# Antibody Fv variants against a bacterial polymerase nucleotidyl transferase domain-containing protein

Target sequence: MTSQDQTLVELPLSEPQLAAISRACRQHHVARLYLFGSLLRPDYRPGASDIDLLVEFQTLQPTELVDAYFGLEEQLTDSLGTEVDLVMATARRNPIVQADIDATKQLLYAA

Starting Fv, numbered sequentially along each chain: VH: QVQLVQSGAEVKKPGASVKVSCKAFGYNVLAYYVHWVRQAPGQGLEWVGWINFHNGRTNYAQKFQGRVTMTRDTSISTAYMELSRLRSDDTAVYYCARQSILEPYDIIWGQGTMVTVSS VL: DIQMTQSPSSVSASVGDRVTIACRASESIRYKLNWYQQRPGKAPQLLIYAASSLESGVPSRFSGSGSGTDFTLTINSLQPEDFATYYCQQSERRPWTFGGGTKLEIK

Co-folded model of the target and the binder:
Amino acid sequence: MTSQDQTLVELPLSEPQLAAISRACRQHHVARLYLFGSLLRPDYRPGASDIDLLVEFQTLQPTELVDAYFGLEEQLTDSLGTEVDLVMATARRNPIVQADIDATKQLLYAA
Amino acid sequence: QVQLVQSGAEVKKPGASVKVSCKAFGYNVLAYYVHWVRQAPGQGLEWVGWINFHNGRTNYAQKFQGRVTMTRDTSISTAYMELSRLRSDDTAVYYCARQSILEPYDIIWGQGTMVTVSS
Amino acid sequence: DIQMTQSPSSVSASVGDRVTIACRASESIRYKLNWYQQRPGKAPQLLIYAASSLESGVPSRFSGSGSGTDFTLTINSLQPEDFATYYCQQSERRPWTFGGGTKLEIK
Repeated sequence: MTSQDQTLVELPLSEPQLAAISRACRQHHVARLYLFGSLLRPDYRPGASDIDLLVEFQTLQPTELVDAYFGLEEQLTDSLGTEVDLVMATARRNPIVQADIDATKQLLYAA
Repeated sequence: QVQLVQSGAEVKKPGASVKVSCKAFGYNVLAYYVHWVRQAPGQGLEWVGWINFHNGRTNYAQKFQGRVTMTRDTSISTAYMELSRLRSDDTAVYYCARQSILEPYDIIWGQGTMVTVSS
Repeated sequence: DIQMTQSPSSVSASVGDRVTIACRASESIRYKLNWYQQRPGKAPQLLIYAASSLESGVPSRFSGSGSGTDFTLTINSLQPEDFATYYCQQSERRPWTFGGGTKLEIK
């Protein structure tokens, strides 16, 4: 059994959605993308809740990073059909948000 | 250190338009959203919409669809909100508020712009 | 839209008192709840973000708690400068929505 098969069974995302995520991550210089938070909880409401994503970008110049962040956010919103809450791994977070990330995050893409 | 400074008070007649500006000082990265929130006299806060300052994309509350336009000029770090076909119940203080992608939970507010609509 | 219900709408209290303000969301907003203080004639100022995190420079007598749908702002040992209106606001989903406000009056 491959890690890709285990990921598909454990995630509420379709194979076309995962492919779209992978394509967006390649196009926007993502090193790693994680799903966390509400999508992985029983209280998730499709279409009503943002999808929480944690992103680590490859090494980029500051202007490239801003372009990559917003380009990724827009492409994922379009591809997934719902709003995404895209959190940078380097962004400062409060302890409650960080605990949620640590407890729930699951890898969606690695370069 | 970051400060948002808004344009001055406006008095308008019903049916006119108003354009409020919001200039950011002390911030060199254009990676933020600007939200617009209004407050009628003696009333609570009401979200109008936001603009992605980087790419100019907008999202408006349904109540304002078709009457509000948000724009920005990146060269002078200024966001704008224009409200058309003004009615007396549009009389309010209009605030801009900045949400940075680096500290997305920390919101910085402008001082507000009073818009009075009277016949 | 997520409705935010605040109670009480107003409260009178004395310096030194403990004041508690409640905020309820019509559906889960997890931890994405902010508290604002608005003094007369001023813009709202962020007090607490992510339900319980104090904004820089906010006195420790302010605290926030709750998750999901039920949230509380507590002011311990009320001071004269705490005379203001307090708003909760959710950022789980657009449009952002605010509670109706709680006006705190010092006796």

All complexes described here were modeled, and the binding outcomes drawn from them are predictions rather than measurements.

## CDR-H2 and CDR-L2

The first trial, heavy-chain H54N in CDR-H2, was predicted to be damaging. His54 had rested against Val66, Asp67 and Phe70 on a target helix and formed a hydrogen bond with Asp67. Asparagine remains polar but lacks the ring, so it may have covered this patch less well. The variant could not be placed reliably on the target, leaving that explanation uncertain, and the starting design was retained.

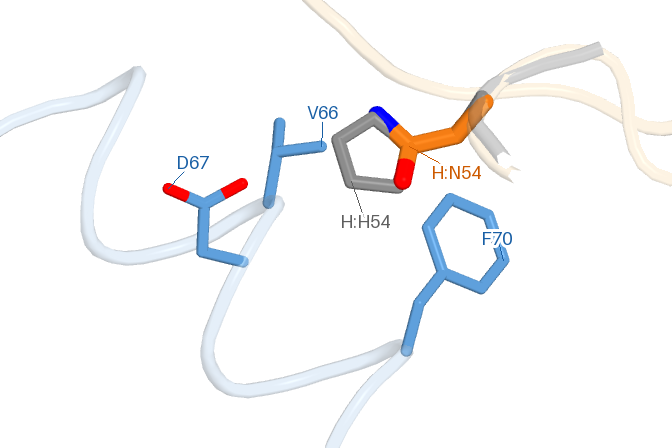
Heavy-chain H54N beside target Val66, Asp67 and Phe70, with the old side chain in gray, the new one in orange and target residues in blue. Each close-up shows one of several predicted models, with close polar atoms joined by dashes; the description keeps to bonds found in a majority of the models.

Light-chain S52I in CDR-L2 was predicted to be advantageous and gave the best design so far. Ser52 had only grazed target Ile96, whereas isoleucine packed against it, a hydrophobic pairing that plausibly explains the gain. Elsewhere, light-chain Arg93 settled against target Ser49 and the like-charged Arg45, while heavy-chain His54 lost its contact with target Val66 and its hydrogen bond to Asp67.

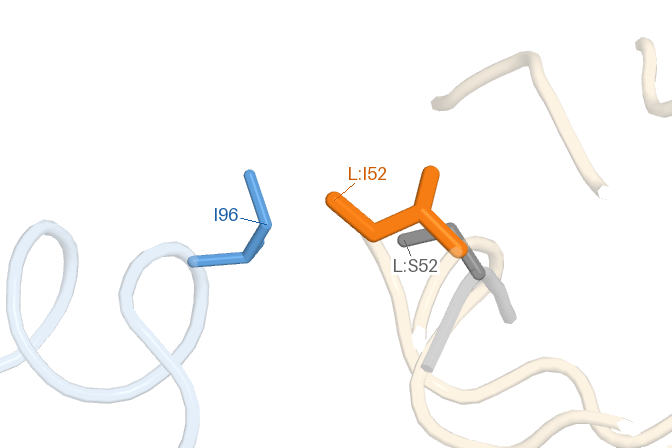
Light-chain S52I beside target Ile96.

## CDR-L1, CDR-H1 and the region around CDR-L2

The light-chain pair S28N/A50I was predicted to be tolerated, with no clear change from the best design so far. In CDR-L1, Asn28 turned a marginal contact with target Asp43 into a hydrogen bond. In CDR-L2, Ile50 lay against target Asn94 and Val97, which alanine had scarcely reached. Heavy-chain His54 also gained packing with target Val66 and Asp67, as did heavy-chain Leu102 with target Met88. The added contacts brought no evident benefit, and neither substitution was kept.

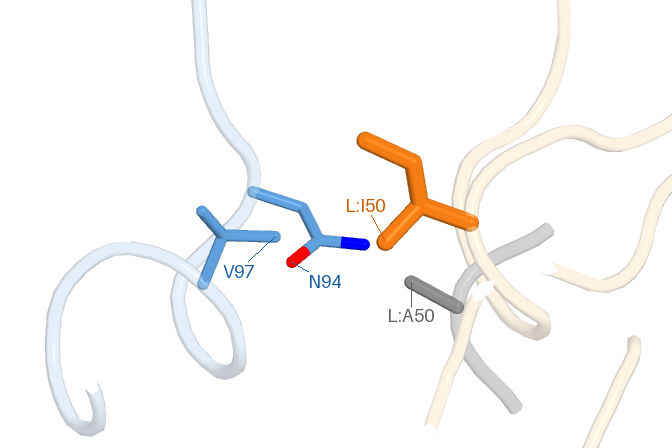
Light-chain A50I with target Asn94 and Val97.

Heavy-chain A31Y and light-chain S28D, tried together, were predicted to be advantageous, and both were carried forward. Light-chain Asp28 formed a salt bridge with target Arg41, although it also brought a negative charge close to target Asp43, which serine had only brushed. In CDR-H1, Ala31 had contacted target Val66 and Phe70, but Tyr31 found no consistent partner. Instead, heavy-chain Tyr32 met Phe70, and heavy-chain Glu103 gained a hydrogen bond to the backbone of target Arg92. The salt bridge may have helped, but neither substitution was tested alone, so the credit cannot be assigned.

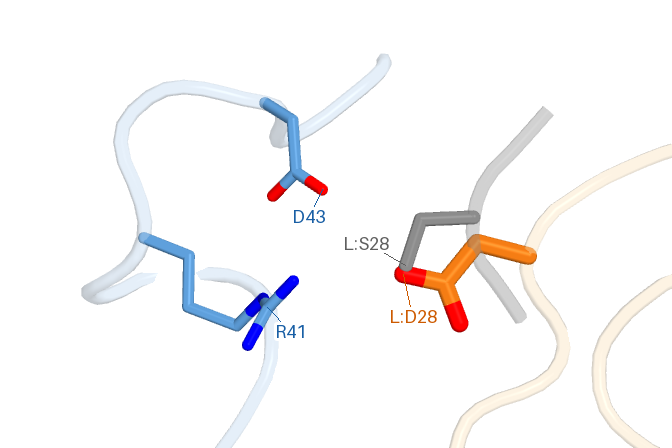
Light-chain S28D with target Arg41 and Asp43.

Light-chain Y49D, in the framework just before CDR-L2, was predicted to be damaging and was dropped. Tyr49 had leaned on target Arg92, whereas aspartate hydrogen-bonded to target Asn94. Asn94 lost its hydrogen bond to the light-chain Ala50 backbone and its packing with light-chain Ile52, and heavy-chain Glu103 lost its bond to the Arg92 backbone. Light-chain Arg30 and Ser53 gained contacts with target Ser38 and Asn94, respectively, but these apparently did not make up for the missing ring and the disturbed contacts around it.

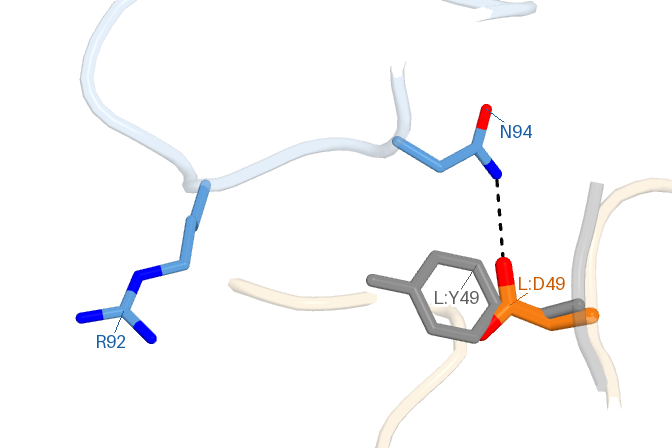
Light-chain Y49D near target Arg92 and Asn94.

The prediction for light-chain Y31H/Y49V was severely damaging, and the pair was not adopted. Tyr31 in CDR-L1 had covered target Ile96, Val97 and Asp100, while Tyr49 had contacted target Arg92. Shrinking both tyrosines may have removed too much packing surface. However, the variant had no dependable modeled arrangement, and the effects of the two substitutions could not be separated.

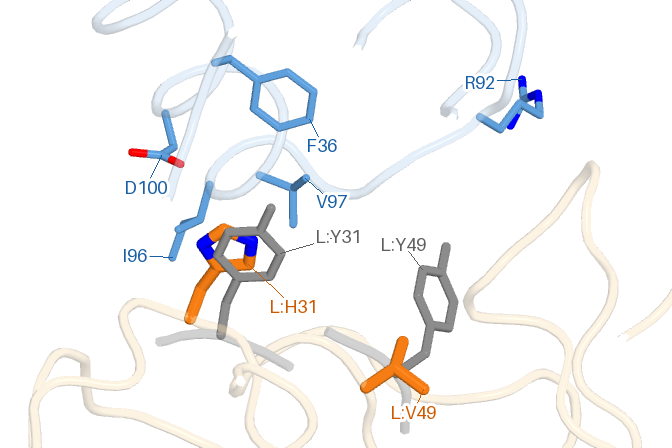
Light-chain Y31H/Y49V with target Phe36, Arg92, Ile96, Val97 and Asp100.

## Around target Glu74, Arg92 and Asn94

Heavy-chain N55W in CDR-H2 was predicted to be tolerated, but offered no advantage and was not retained. Tryptophan lay against target Glu74, which asparagine had hardly reached in the best design so far, and heavy-chain Tyr31 picked up target Val66 and Phe70. In exchange, heavy-chain Tyr32 and His54 left Phe70, and heavy-chain Glu103 lost its hydrogen bond to the target Arg92 backbone. The gains and losses may have roughly canceled.

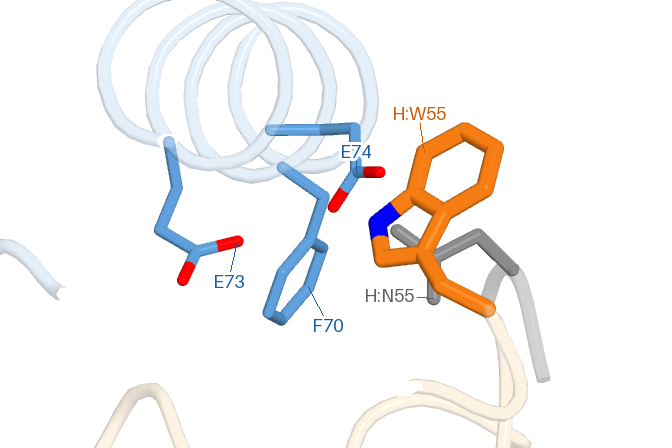
Heavy-chain N55W with target Phe70, Glu73 and Glu74.

At the end of CDR-L2, light-chain S56M was predicted to be tolerated, with essentially no change. Serine and methionine both only skimmed target Arg92, suggesting a peripheral position where extra length added little. The bond from heavy-chain Glu103 to the Arg92 backbone disappeared without an evident cost. Ser56 stayed in the design.

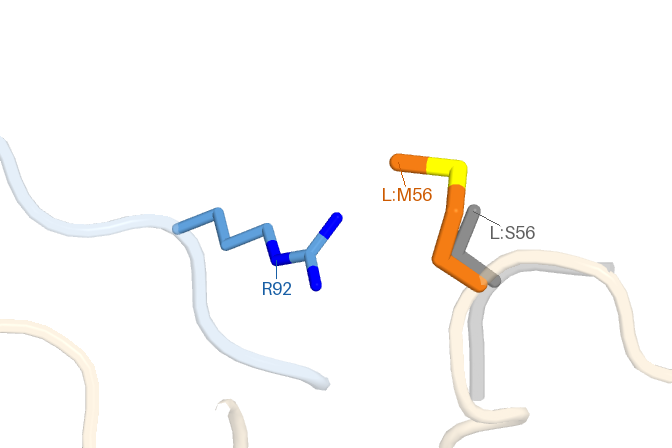
Light-chain S56M near target Arg92, with the old binder overlaid on the new pose.

Light-chain S53Q, in the same loop, was predicted to be strongly damaging and was rejected. Ser53 had hydrogen-bonded to target Asn94, whereas glutamine merely packed against it. Both side chains can form hydrogen bonds, so the likely difference was geometry: the short serine put its hydroxyl at a suitable distance, and the longer glutamine probably overshot.

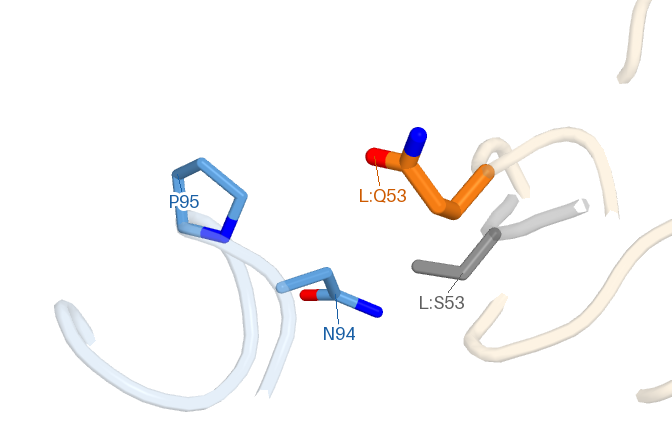
Light-chain S53Q beside target Asn94 and Pro95.

## CDR-H3 and CDR-H1

In CDR-H3, heavy-chain D106W was predicted to be damaging, so Asp106 was kept. Neither residue made a consistent contact with the target. Heavy-chain Glu103 lost its bond to the target Arg92 backbone, but tolerated variants had lost it too, so the contacts did not explain the result. An indirect effect of the bulky side chain on loop shape is one possibility.

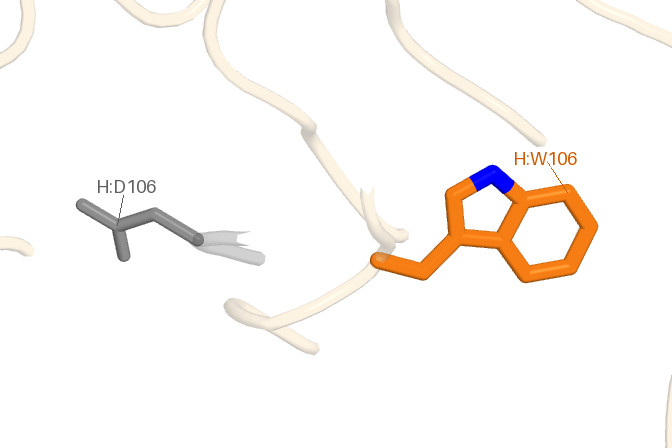
Heavy-chain D106W, with the old binder overlaid on the new pose and no target residue near enough to draw.

The trial of heavy-chain Y33S in CDR-H1 was predicted to be severely damaging. Tyr33 had packed against target Tyr69 and Phe70 and hydrogen-bonded to Tyr69, while serine kept no stable contact. Heavy-chain Tyr32 also left Phe70, and heavy-chain Glu103 lost its bond to the target Arg92 backbone. Heavy-chain Tyr31 gained contacts with target Val66 and Phe70, and the heavy-chain Ile101 backbone bonded to Tyr69, but these seemed a poor replacement for one side chain that supplied both aromatic packing and a hydrogen bond. Tyr33 was retained.

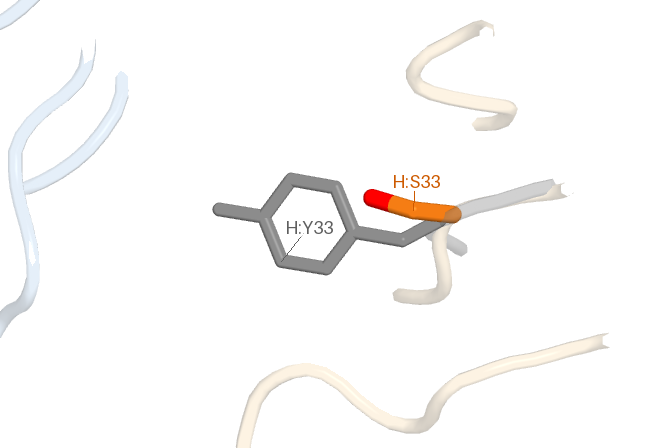
Heavy-chain Y33S, with the old binder superimposed on the new pose and no target residue within drawing range.

Heavy-chain I101V in CDR-H3 was predicted to be tolerated, about level with the best design so far, and was not carried forward. Isoleucine had reached both target Tyr69 and Phe70, whereas valine, one carbon smaller, kept only Phe70. Around that ring, heavy-chain Tyr31 and Leu102 took over from Tyr32 and His54. The patch appeared to accept some exchange of partners while Phe70 remained covered.

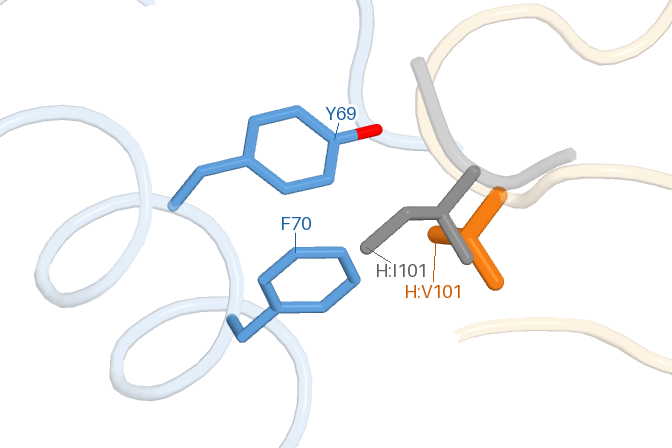
Heavy-chain I101V with target Tyr69 and Phe70, the old binder overlaid on the new pose.

## The light chain at target Ile96 and Val97

Light-chain I52N was predicted to be damaging, and Ile52 stayed. Isoleucine had packed against target Asn94 and Ile96, but asparagine made only glancing contact with either, despite its similar size. With both serine and asparagine faring worse than isoleucine, this CDR-L2 position appeared to favor a hydrophobic side chain.

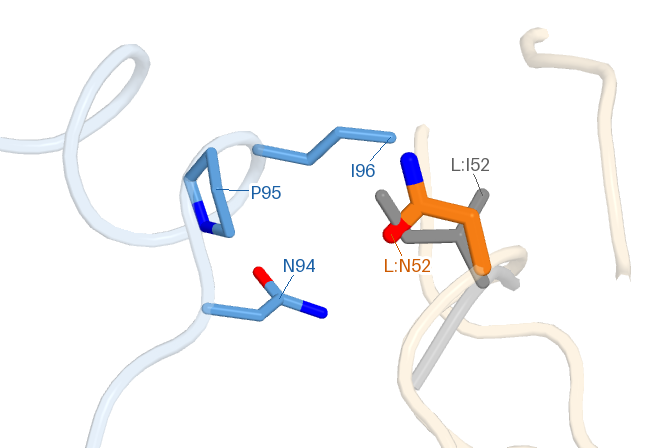
Light-chain I52N with target Asn94, Pro95 and Ile96.

One residue earlier in the loop, light-chain A51I was predicted to be advantageous and joined the best design so far. Alanine had made no consistent target contact, whereas isoleucine reached target Ile96, with no other contacts gained or lost. The benefit probably came from enclosing Ile96 with a second nonpolar side chain beside light-chain Ile52.

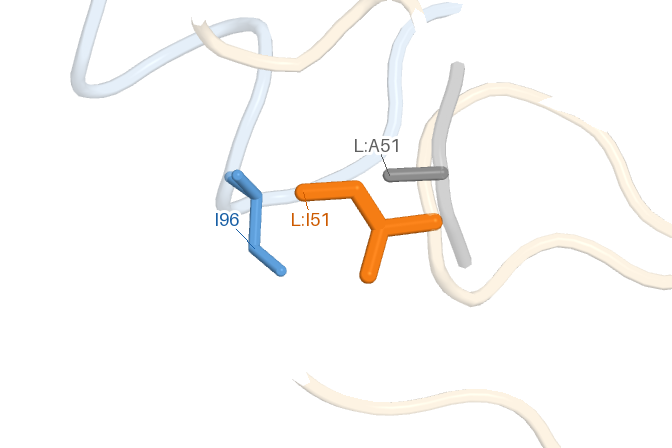
Light-chain A51I beside target Ile96.

For light-chain Y31K in CDR-L1, the predicted effect was strongly damaging, and the substitution was discarded. Tyrosine had lain against target Val97 and Asp100. Lysine touched both, as well as Ile96, but formed no salt bridge with Asp100. Meanwhile, light-chain Ile51 lost its contact with Ile96, and heavy-chain Glu103 lost one with target Ala91. A flexible, charged side chain was probably a poor substitute for a flat ring on this largely hydrophobic surface, even though it reached the same residues.

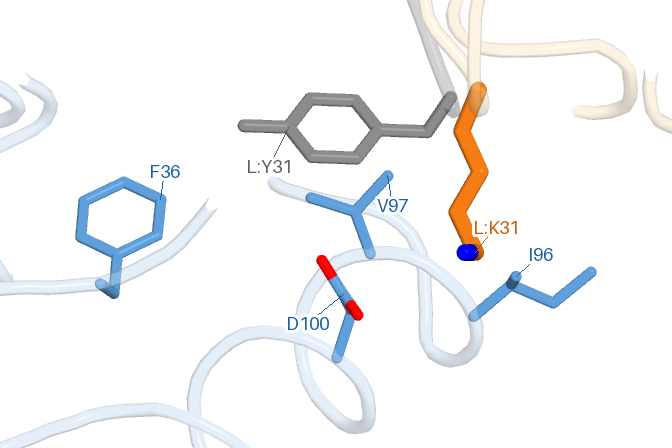
Light-chain Y31K with target Phe36, Ile96, Val97 and Asp100.

## CDR-H2 at target Phe70

Heavy-chain N52A was predicted to be advantageous and was kept. Alanine packed against target Phe70 as asparagine had, and the contact changes lay nearby. Heavy-chain Tyr31 gained a hydrogen bond to the backbone of target Pro62 and packing with Val66, and heavy-chain His54 came against target Asp67. Heavy-chain Tyr32 released Val66 and Phe70, and heavy-chain Tyr33 lost its hydrogen bond to target Tyr69. Removing a polar amide beside Phe70 may have let the neighboring loops settle more favorably. The result also suggested that the ring of Tyr33 mattered more than its hydrogen bond.

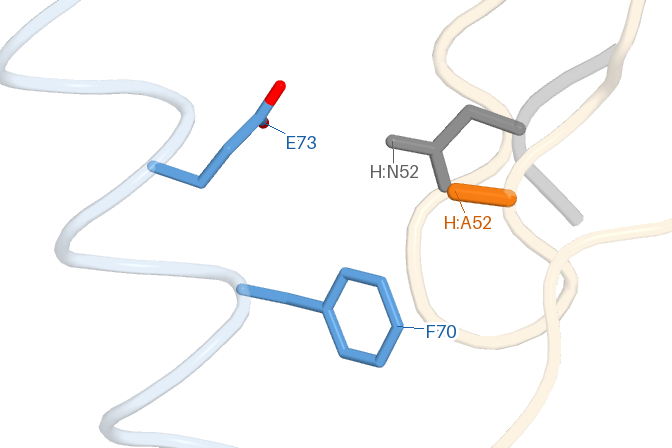
Heavy-chain N52A with target Phe70 and Glu73.

## The whole interface

The best design overall combined heavy-chain A31Y/N52A with light-chain S28D/A51I/S52I. Together these substitutions were predicted to be highly advantageous relative to the start, and the interface was modeled with confidence.

Final Fv: VH: QVQLVQSGAEVKKPGASVKVSCKAFGYNVLYYYVHWVRQAPGQGLEWVGWIAFHNGRTNYAQKFQGRVTMTRDTSISTAYMELSRLRSDDTAVYYCARQSILEPYDIIWGQGTMVTVSS VL: DIQMTQSPSSVSASVGDRVTIACRASEDIRYKLNWYQQRPGKAPQLLIYAIISLESGVPSRFSGSGSGTDFTLTINSLQPEDFATYYCQQSERRPWTFGGGTKLEIK

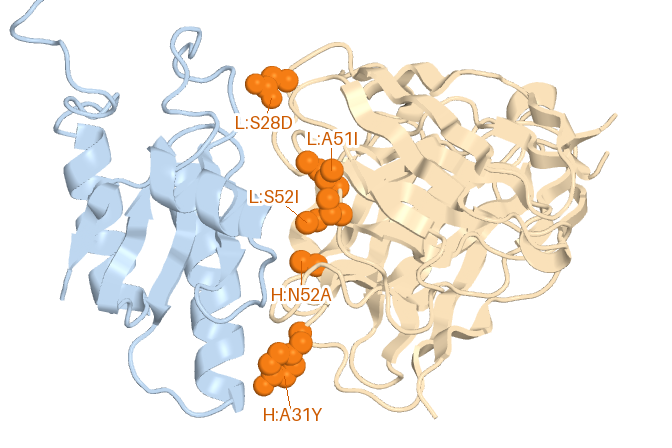
The whole final complex, with the target in pale blue, the binder in pale orange and side chains that differ from the start as orange spheres.

The predictions favored aromatic and nonpolar cover over two target patches. At the helix bearing Val66, Tyr69 and Phe70, they preferred tyrosine at heavy-chain position 33, histidine at 54 and a small alanine at 52, with either isoleucine or valine at 101. At target Ile96 and Val97, they preferred tyrosine at light-chain position 31 and isoleucines at 51 and 52. Along the adjoining target loop, they favored keeping light-chain Tyr49 and a short hydrogen-bonding serine at light-chain position 53, facing target Asn94.

Salt bridges completed the final model, although the residues forming them were never varied. Light-chain Arg30 paired with target Asp52 and Asp100, light-chain Lys32 with target Asp52 and Asp85, and light-chain Arg94 with target Glu83. Heavy-chain Arg57 paired with target Glu73 and Glu83, and heavy-chain Glu103 with target Arg92.

Extra bulk at heavy-chain position 55 or light-chain position 56 brought no predicted benefit. The predictions disfavored replacing the interface rings with smaller polar or charged side chains, placing a polar residue at light-chain position 52, lengthening light-chain Ser53 to glutamine, and putting tryptophan at heavy-chain position 106.